The target is a nickel-binding protein from Paraburkholderia, possibly a single domain of it.

Target sequence: MSYVVVERSFPTPQSDADLSVVEDRLAACSDLHGIVWKRSVVSIDRMHMICEYEAPDAETVRKVQREGSSVFDHIWSGDVIES

Starting antibody Fv, with the heavy chain (HC) and light chain (LC) each numbered sequentially: VH: QVQLQESGPGLVKPSETLSLTCTVSGGPVLSLGYLLGWIRQPPGKGLEWIGSILLSLRTVYNPSLKSRVTISVDTSKNQFSLKMNSMTAADTAVYYCARLKRRKVRRPGGDPGDNNSYWGQGTLVTVSS VL: QSALTQPPSVSGAPGQRVAISCTGSSAYIGRNNLLHWYQQLPRTAPKLLIYGSSNRPSGVPDRFSGSQSGTSASLVITGLQPEDEADYFCQSLRRSSSLSVFGTGTKVTVL

Predicted structure:
């Protein structure tokens, strides 16, 4: 399992409902591929978002995001450092 | 303070469709970090989740009931509804609507909400000839 | 049978500690699920006690605590009081889809 980050930018500010649509659209395919959403951070202007997942690898996450027609800029894997 | 109230018939004939409505007051029907659900409890028995509707308007259903169940929301009336087809005596239960905790939400200026669930008082639905 | 199994009943004297288990497969208890606990007093709707395995909502006394290890979760009541006599249910919520299931329920009796 890897920790995978998806960076997103939106052309307009996103409401809470808009952001929920993104994650819920991906839910079934993510579940089939062993992807677990962990956390998202949304910018104050609501135009940028970081989504964090536990997944088999970054390529699996990329495949699911593309199949769900999700908006993303970058997808990469990394280590988690917490306080 | 958020409050939920079920409304609908208390008696349904076998093979007919149950239709229940939940009215939400004291807050919006859909909120970040929560979901709306229908749960039932046969007399003297445990809780059975029927299904939920999410802030995205997607629905998710108990697989054993999915073929008979539809949940919908009307944001203009601040209500959400349950329809359950082909009722039988085995469907006799208290039916609850609830706003359930789904996800934690944090903000620097103060966390929204109290991280609680809110349930209606429940309505008994009896399926009988 | 049920996807989440609880003992049918547990009992304790006032002031004692009781523990309620909730067990299932990794499909229902583990990293892919959130686990919640509810108290149901007689003739009332359930009330959330614990969410996400160990968090207490506002207004829940700290004598209620939850934990999870492997495919098992536990609700612990310390300093048992007469008003704790109720039914207790665990609930599994799939993180992705929000697909849910309730445990079989446990009656707590205060002696």
């Amino acid at each position: 399992m890897s920790y995978v980050v998806v960076e997103r930018s939106f052309p307009t500010p996103q409401s809470d409902a808009d952001l929920s649509v993104v994650e819920d659209r991906l839910a079934a395919c993510s579940d089939l591929h062993g992807i677990v959403w962990k956390r998202s951070v949304v910018s104050i202007d609501r135009m940028h978002m970081i989504c964090e997942y536990e997944a088999p690898d970054a390529e699996t996450v990329r495949k699911v995001q593309r199949e769900g027609s999700s908006v993303f800029d970058h997808i990469w894997s990394g280590d988690v450092i917490e306080s | 303070q958020v409050q939920l109230q079920e409304s609908g018939p208390g008696l349904v004939k076998p093979s007919e469709t149950l239709s229940l409505t939940c009215t939400v007051s004291g807050g919006p029907v859909l909120s970040l970090g929560y979901l709306l659900g229908w749960i039932r409890q046969p007399p003297g028995k445990g809780l059975e989740w029927i299904g939920s509707i999410l802030l995205s308007l997607r629905t998710v259903y108990n697989p054993s009931l999915k073929s008979r169940v539809t949940i919908s929301v009307d944001t203009s009336k601040n209500q959400f509804s349950l329809k359950m087809n082909s009722m039988t005596a085995a469907d006799t239960a208290v039916y609850y609507c609830a706003r359930l905790k789904r996800r934690k939400v944090r903000r620097p200026g103060g966390d929204p909400g109290d991280n609680n669930s809110y349930w209606g008082q429940g309505t008994l639905v009896t399926v009988s000839s | 049978q049920s996807a989440l199994t609880q003992p049918p009943s547990v009992s304790g004297a006032p002031g004692q500690r009781v523990a309620i288990s909730c067990t299932g497969s990794s499909a229902y208890i583990g990293r892919n699920n959130l686990l919640h606990w509810y108290q149901q007093l007689p003739r009332t709707a359930p009330k959330l006690l614990i969410y996400g395995s160990s968090n207490r909502p506002s207004g829940v006394p700290d004598r209620f605590s939850g934990s999870q290890s492997g495919t098992s979760a536990s609700l612990v009541i310390t300093g048992l009081q007469p008003e704790d006599e109720a039914d207790y249910f665990c609930q599994s919520l799939r993180r992705s889809s929000s697909l849910s299931v309730f445990g079989t329920g446990t009656k707590v009796t205060v002696l």

Every structure and binding effect described here is a computational prediction, not a measurement.

For HC G113D, the model expects binding to rise relative to the starting design. This CDR-H3 position makes no stable contact with the target as either glycine or aspartate. Elsewhere in the loop, HC R103 gains a salt bridge to target E23. Aspartate allows less backbone freedom than glycine, so it may act indirectly by changing how the loop sits. The edit is kept, and this variant becomes the parent, the best design so far and the basis for further edits.

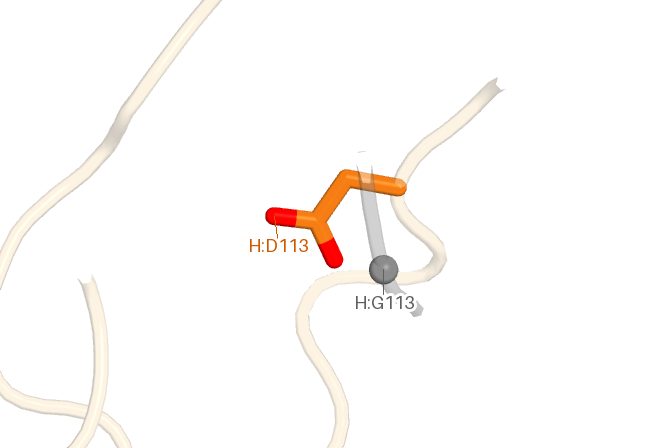
HC G113D, with no target residue near enough to draw; close-ups show the old side chain in gray, the new one in orange and target residues in blue. Throughout, dashed lines are the polar contacts of just the one model drawn; the text goes by what most predictions agree on, which may be fewer bonds.

Predicted affinity for the HC R103Y variant goes up. The arginine, in CDR-H3, pairs with target E23 and rests against target W37. Tyrosine gives up the salt bridge but keeps the tryptophan contact. A plausible reading is that a flat, fairly rigid ring suits the indole of W37 well enough to outweigh the lost charge pair. HC Y103 is carried forward.

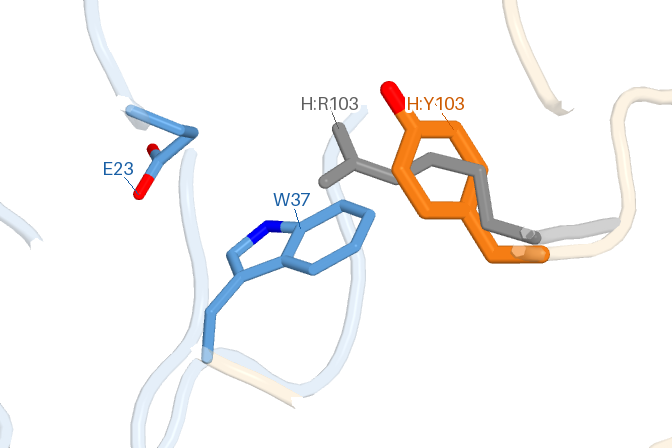
HC R103Y with target E23 and W37.

The double edit HC K101L/Y103K is predicted to underperform the parent by a wide margin. HC 101, also in CDR-H3, has no lasting target contact before or after. HC K103 still lies against target W37, but offers a flexible, charged chain in place of a ring. LC R95 is no longer close to target K38, and relief of that like-charge pairing does not rescue the variant. Loss of the ring may contribute, as may a change in loop shape from HC L101, but the two cannot be separated. Neither edit is kept.

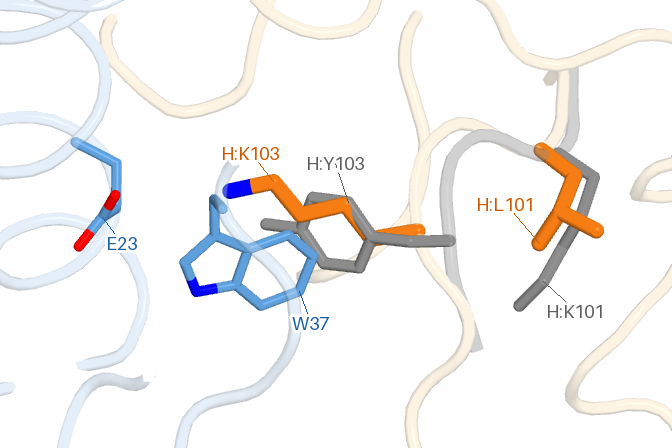
HC K101L/Y103K with target E23 and W37.

For HC L32H/S56W, the model expects binding to fall sharply. In the parent, HC L32 in CDR-H1 contacts target D16. HC S56 in CDR-H2 fits against S20 and V21 of a target helix, with a backbone hydrogen bond to S20 and both a contact and a hydrogen bond to D24. The variant cannot be placed on the target with confidence, so its contacts are unknown. Tryptophan may be too large for the serine's site, although the histidine could share the blame. The parent is unchanged.

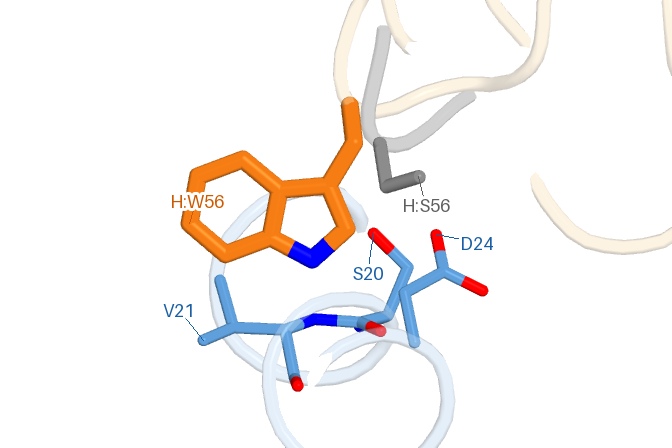
HC S56W with target S20, V21 and D24.

Predicted affinity goes up with HC L36S and LC L34Y together. HC 36 in CDR-H1 makes no consistent target contact with either side chain. In CDR-L1, LC Y34 just reaches target W37, where the leucine had no steady contact. The clearer changes are in CDR-H3: HC R102 gains a salt bridge to target E23, and HC Y103 now lies against E23 and hydrogen-bonds to it. The pair may help by repositioning that loop, though neither edit can be credited alone. Both enter the parent.

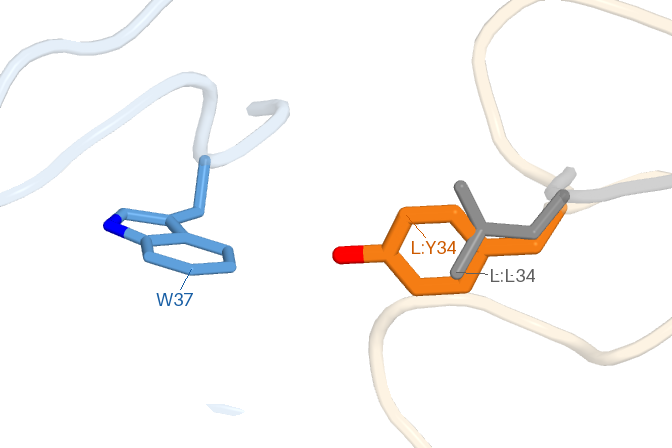
LC L34Y with target W37.

HC R102N roughly matches the parent in predicted binding. The arginine in CDR-H3 forms a salt bridge with target E23, whereas the shorter, neutral asparagine holds no contact with the target. The bridge therefore seems to add little, perhaps because pairing two charges barely repays the cost of separating them from water. With no gain, the parent retains HC R102.

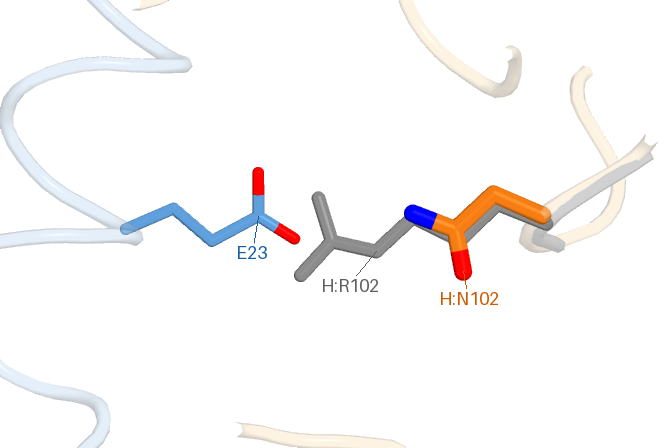
HC R102N with target E23.

For HC S56Y/R58Q, both in CDR-H2, binding is expected to fall. HC Y56 contacts target S20, V21 and D24 and still hydrogen-bonds to D24, but lacks the serine's backbone hydrogen bond to S20. HC Q58 loses the arginine's contact and salt bridge with D24. Neighbors shift as well: HC L32 replaces HC L55 against S20, HC R102 switches from target E23 to D24, and HC Y103 loses its hydrogen bond to E23. This suggests that added bulk, lost charge or both disturb the fit along the helix. The edits are discarded.

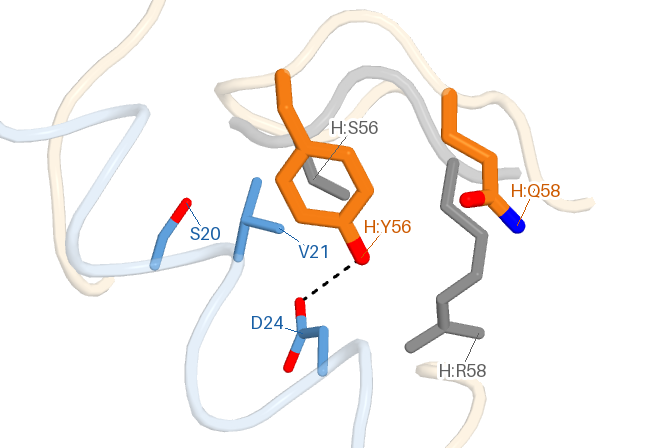
HC S56Y/R58Q with target S20, V21 and D24.

Predicted affinity for the HC R107L variant goes down. This CDR-H3 arginine forms a salt bridge with target D16 while sitting near the positively charged target R46. Leucine removes both the attraction and the possible repulsion, and finds no stable contact of its own. Since the edit is made alone, the result suggests that the bridge to D16 is worth more than the nearness of R46 costs. HC R107 stays.

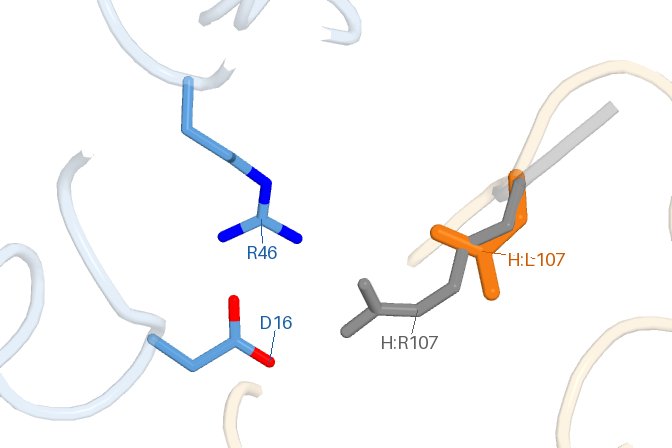
HC R107L with target D16 and R46.

The combination HC L54F/LC R31K is predicted to perform about as well as the parent. HC 54 in CDR-H2 only grazes target D24 as either leucine or phenylalanine. LC R31 in CDR-L1 hydrogen-bonds to the backbone of target G34, rests on V36 and forms a salt bridge with E54, while lysine merely brushes V36 and E54. The contacts do not explain why this loss is tolerated, and compensation by the phenylalanine cannot be excluded. Neither edit is adopted.

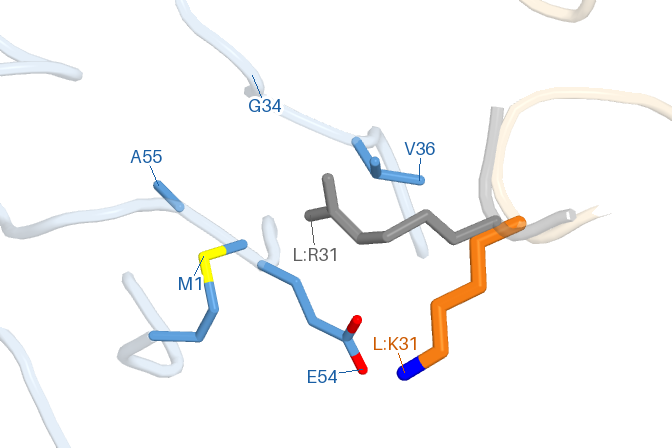
LC R31K with target M1, G34, V36, E54 and A55.

For HC Y103E, the model expects binding to fall. Glutamate still touches target W37 but loses the tyrosine's contact and hydrogen bond with target E23. It removes the aromatic ring and brings a negative charge to an already acidic surface, either of which could account for the drop. The parent keeps its tyrosine.

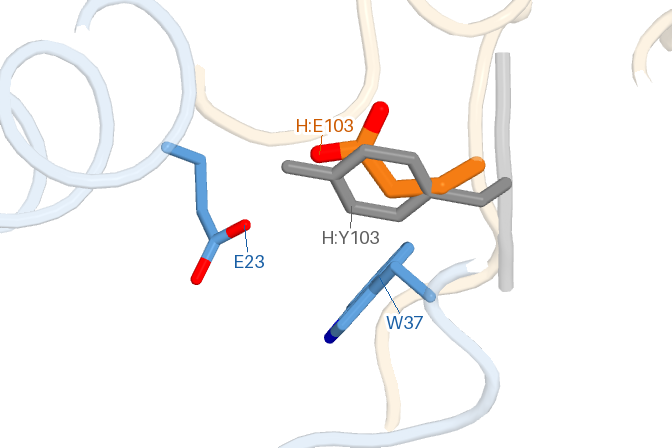
HC Y103E with target E23 and W37.

Predicted affinity for the HC R102K/LC N32Q variant goes up. HC K102 preserves the arginine's salt bridge to target E23. In CDR-L1, LC N32 makes only marginal contact with target D31 and V36, whereas glutamine, one methylene longer, settles against D31 and hydrogen-bonds to the backbone of target I35. The extra reach is the more visible explanation, but no variant separates the two edits. Both are carried forward.

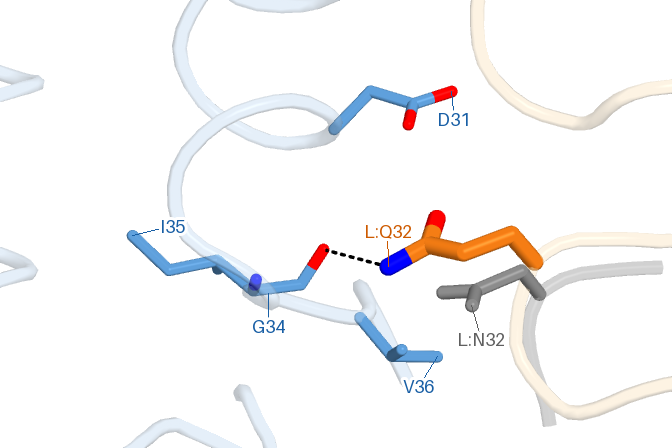
LC N32Q with target D31, G34, I35 and V36.

HC S56T/Y103R falls short of the parent in predicted binding. Threonine contacts target S20, V21 and D24 but makes neither of the serine's hydrogen bonds, possibly because its extra methyl group alters the close fit. HC R103 remains against target W37 without engaging E23, and HC K102 also loses its bridge to E23. The return to arginine reverses an earlier favorable edit, so the decline cannot be assigned to threonine alone. Both edits are dropped.

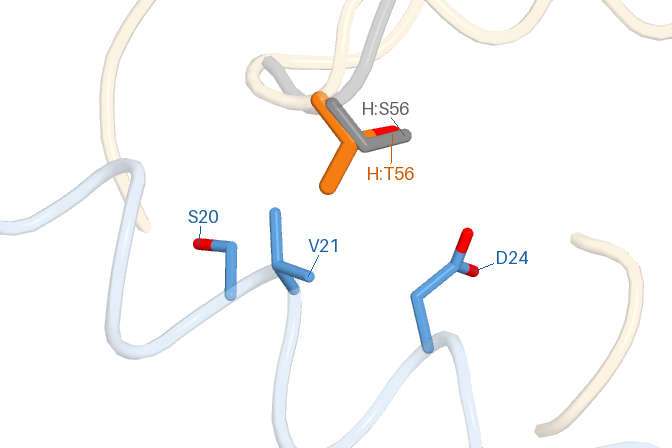
HC S56T with target S20, V21 and D24.

For HC Y103M, binding is expected to fall. Methionine keeps the contact with target W37 but neither touches nor hydrogen-bonds to target E23. Every side chain tried here reaches W37, so simply touching it is not enough. Because methionine is uncharged and nonpolar, the result points to the tyrosine's ring, its hydroxyl or both as the useful feature. The edit is not kept.

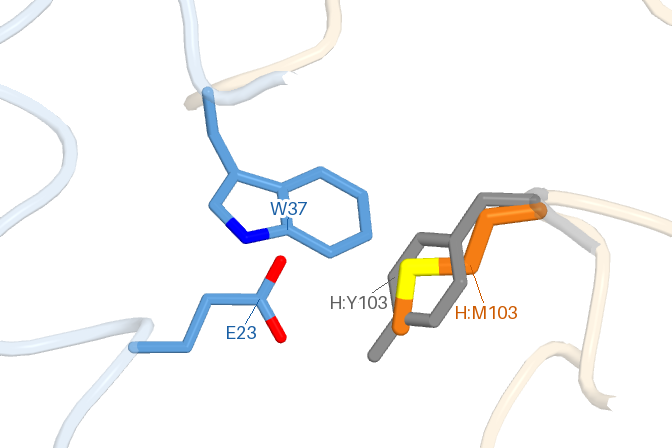
HC Y103M with target E23 and W37.

Predicted affinity for the HC S56E/R107H variant goes down. HC E56 hydrogen-bonds to target S20, but presses a carboxylate against target D24, which had been the serine's hydrogen-bond partner. HC H107 loses the salt bridge to target D16 and makes no other steady contact. HC L32 gains contact with S20, while HC K102 and Y103 both let go of target E23. Repulsion at D24 and the missing bridge at D16 are each plausible causes, the latter in keeping with HC R107L. The parent stands.

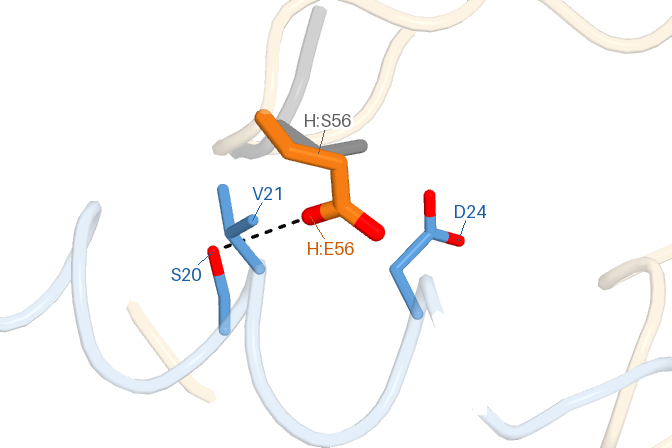
HC S56E with target S20, V21 and D24.

HC P108G is predicted to be about level with the parent. The CDR-H3 proline has no stable target contact, and glycine only skims target I44. HC S56 gains a contact with target D24. These small changes bring no clear benefit, and the proline's rigidity appears not to be essential. The edit is not adopted.

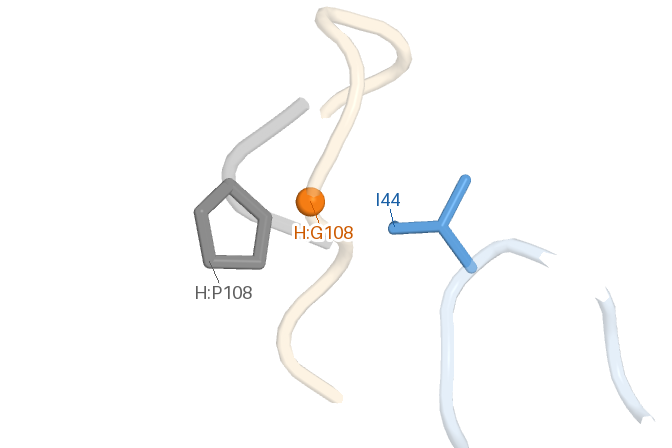
HC P108G with target I44.

For HC L32E/Y103F, the model expects binding to hold. HC E32 contacts target D16 as leucine does, despite its negative charge. HC F103 keeps a ring against target W37 but loses the contact and hydrogen bond with E23. HC K102 also loses its E23 bridge, and HC S56 gains contact with target D24. Set beside the methionine result, this suggests that the ring at HC 103 matters more than the hydroxyl, although the second edit could mask a loss. The parent is retained.

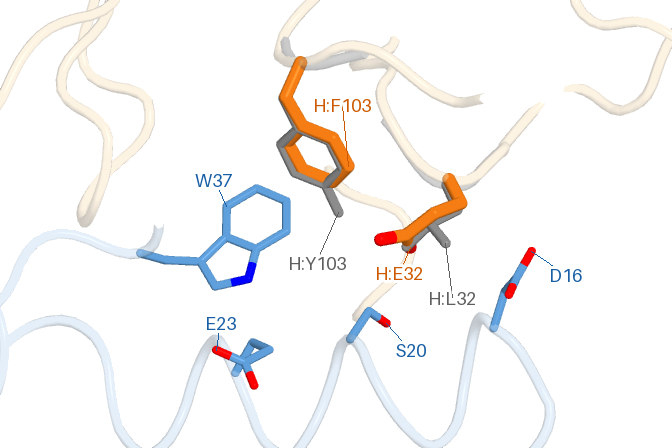
HC L32E/Y103F with target D16, S20, E23 and W37.

Predicted affinity for the HC R58S/LC R95Y variant stays about the same. HC S58 replaces the salt bridge to target D24 with a hydrogen bond. LC R95 in CDR-L3 rests on target V36 and hydrogen-bonds to the backbone of W37, but lies near the like charge of K38. Tyrosine instead contacts target E23 and W37 and hydrogen-bonds to E23, while HC K102 loses its bridge there. Gains and losses may roughly cancel, and neither edit is carried forward.

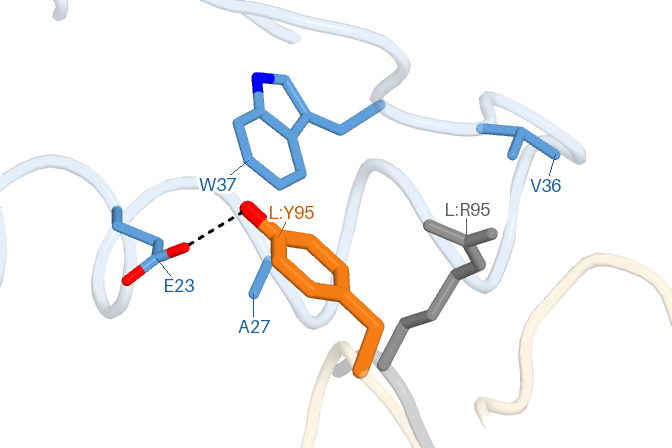
LC R95Y with target E23, A27, V36 and W37.

The LC Y34S/S96P pair is predicted to underperform the parent. LC S34 loses the tyrosine's light touch on target W37. In CDR-L3, LC P96 still contacts target A27 and D31 but has no hydroxyl or backbone NH to supply the serine's hydrogen bond to D31. LC Q32 shifts from D31 to target V36, and LC R95 loses both its V36 contact and its hydrogen bond to the W37 backbone. Either edit could be unsettling these light-chain loops, and both are discarded.

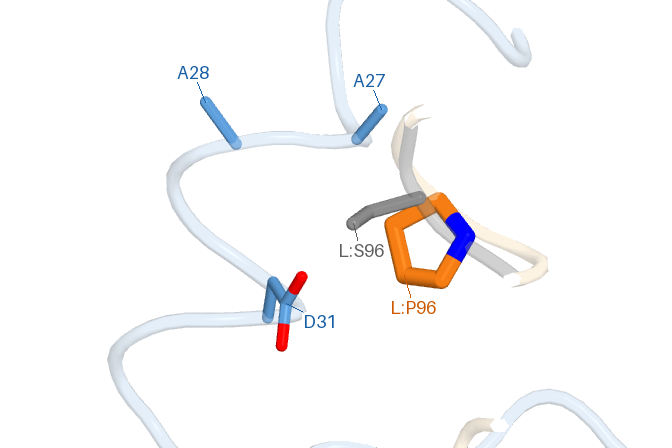
LC S96P with target A27, A28 and D31.

The best design overall is the HC R102K/LC N32Q variant, which carries HC L36S/R102K/Y103R reversed to tyrosine at 103 from the start; in full, its edits are HC L36S/R102K/R103Y/G113D and LC N32Q/L34Y. It is predicted to bind far better than the starting design, and its interface is modelled with confidence.

Final sequences: VH: QVQLQESGPGLVKPSETLSLTCTVSGGPVLSLGYLSGWIRQPPGKGLEWIGSILLSLRTVYNPSLKSRVTISVDTSKNQFSLKMNSMTAADTAVYYCARLKKYKVRRPGGDPDDNNSYWGQGTLVTVSS VL: QSALTQPPSVSGAPGQRVAISCTGSSAYIGRQNYLHWYQQLPRTAPKLLIYGSSNRPSGVPDRFSGSQSGTSASLVITGLQPEDEADYFCQSLRRSSSLSVFGTGTKVTVL

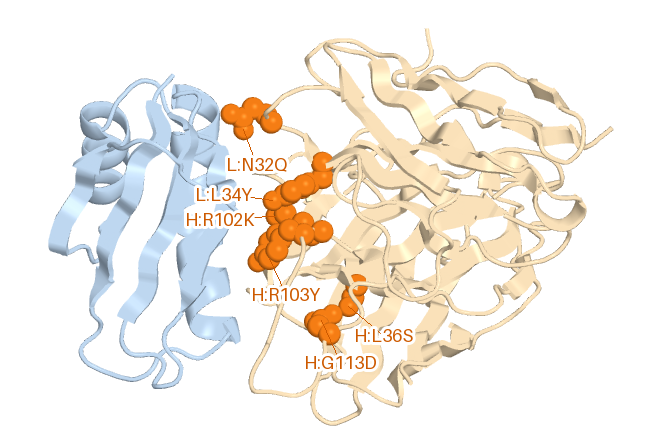
The final complex, with the target in pale blue, the binder in pale orange and side chains that differ from the start as orange spheres.

The predictions favor a binder that lines the target's acidic helical face, from D16 to D31, with positive charges and hydrogen-bond donors, and sets an aromatic ring against target W37. The best-supported choices are tyrosine at HC 103, where phenylalanine may also serve, and arginine at HC 107 opposite target D16. A small serine is favored at HC 56, beside target S20, V21 and D24, with HC L55 lying alongside on D16, A17 and S20. On the light chain, the favored design meets target D31 with R94, S96 and Q32, and Q32 also reaches the backbone of target I35.

Not every salt bridge appears necessary. The one from HC 102 to target E23 can go with little predicted cost, as can those from HC 58 to D24 and LC 31 to E54 in the combinations tried. Positions with no direct contact, such as HC 113, can still improve predicted binding. The predictions disfavor non-aromatic side chains at HC 103 and loss of the arginine at HC 107. On the weaker evidence of paired edits, they also disfavor larger or acidic side chains at HC 56, and proline at LC 96 together with serine at LC 34.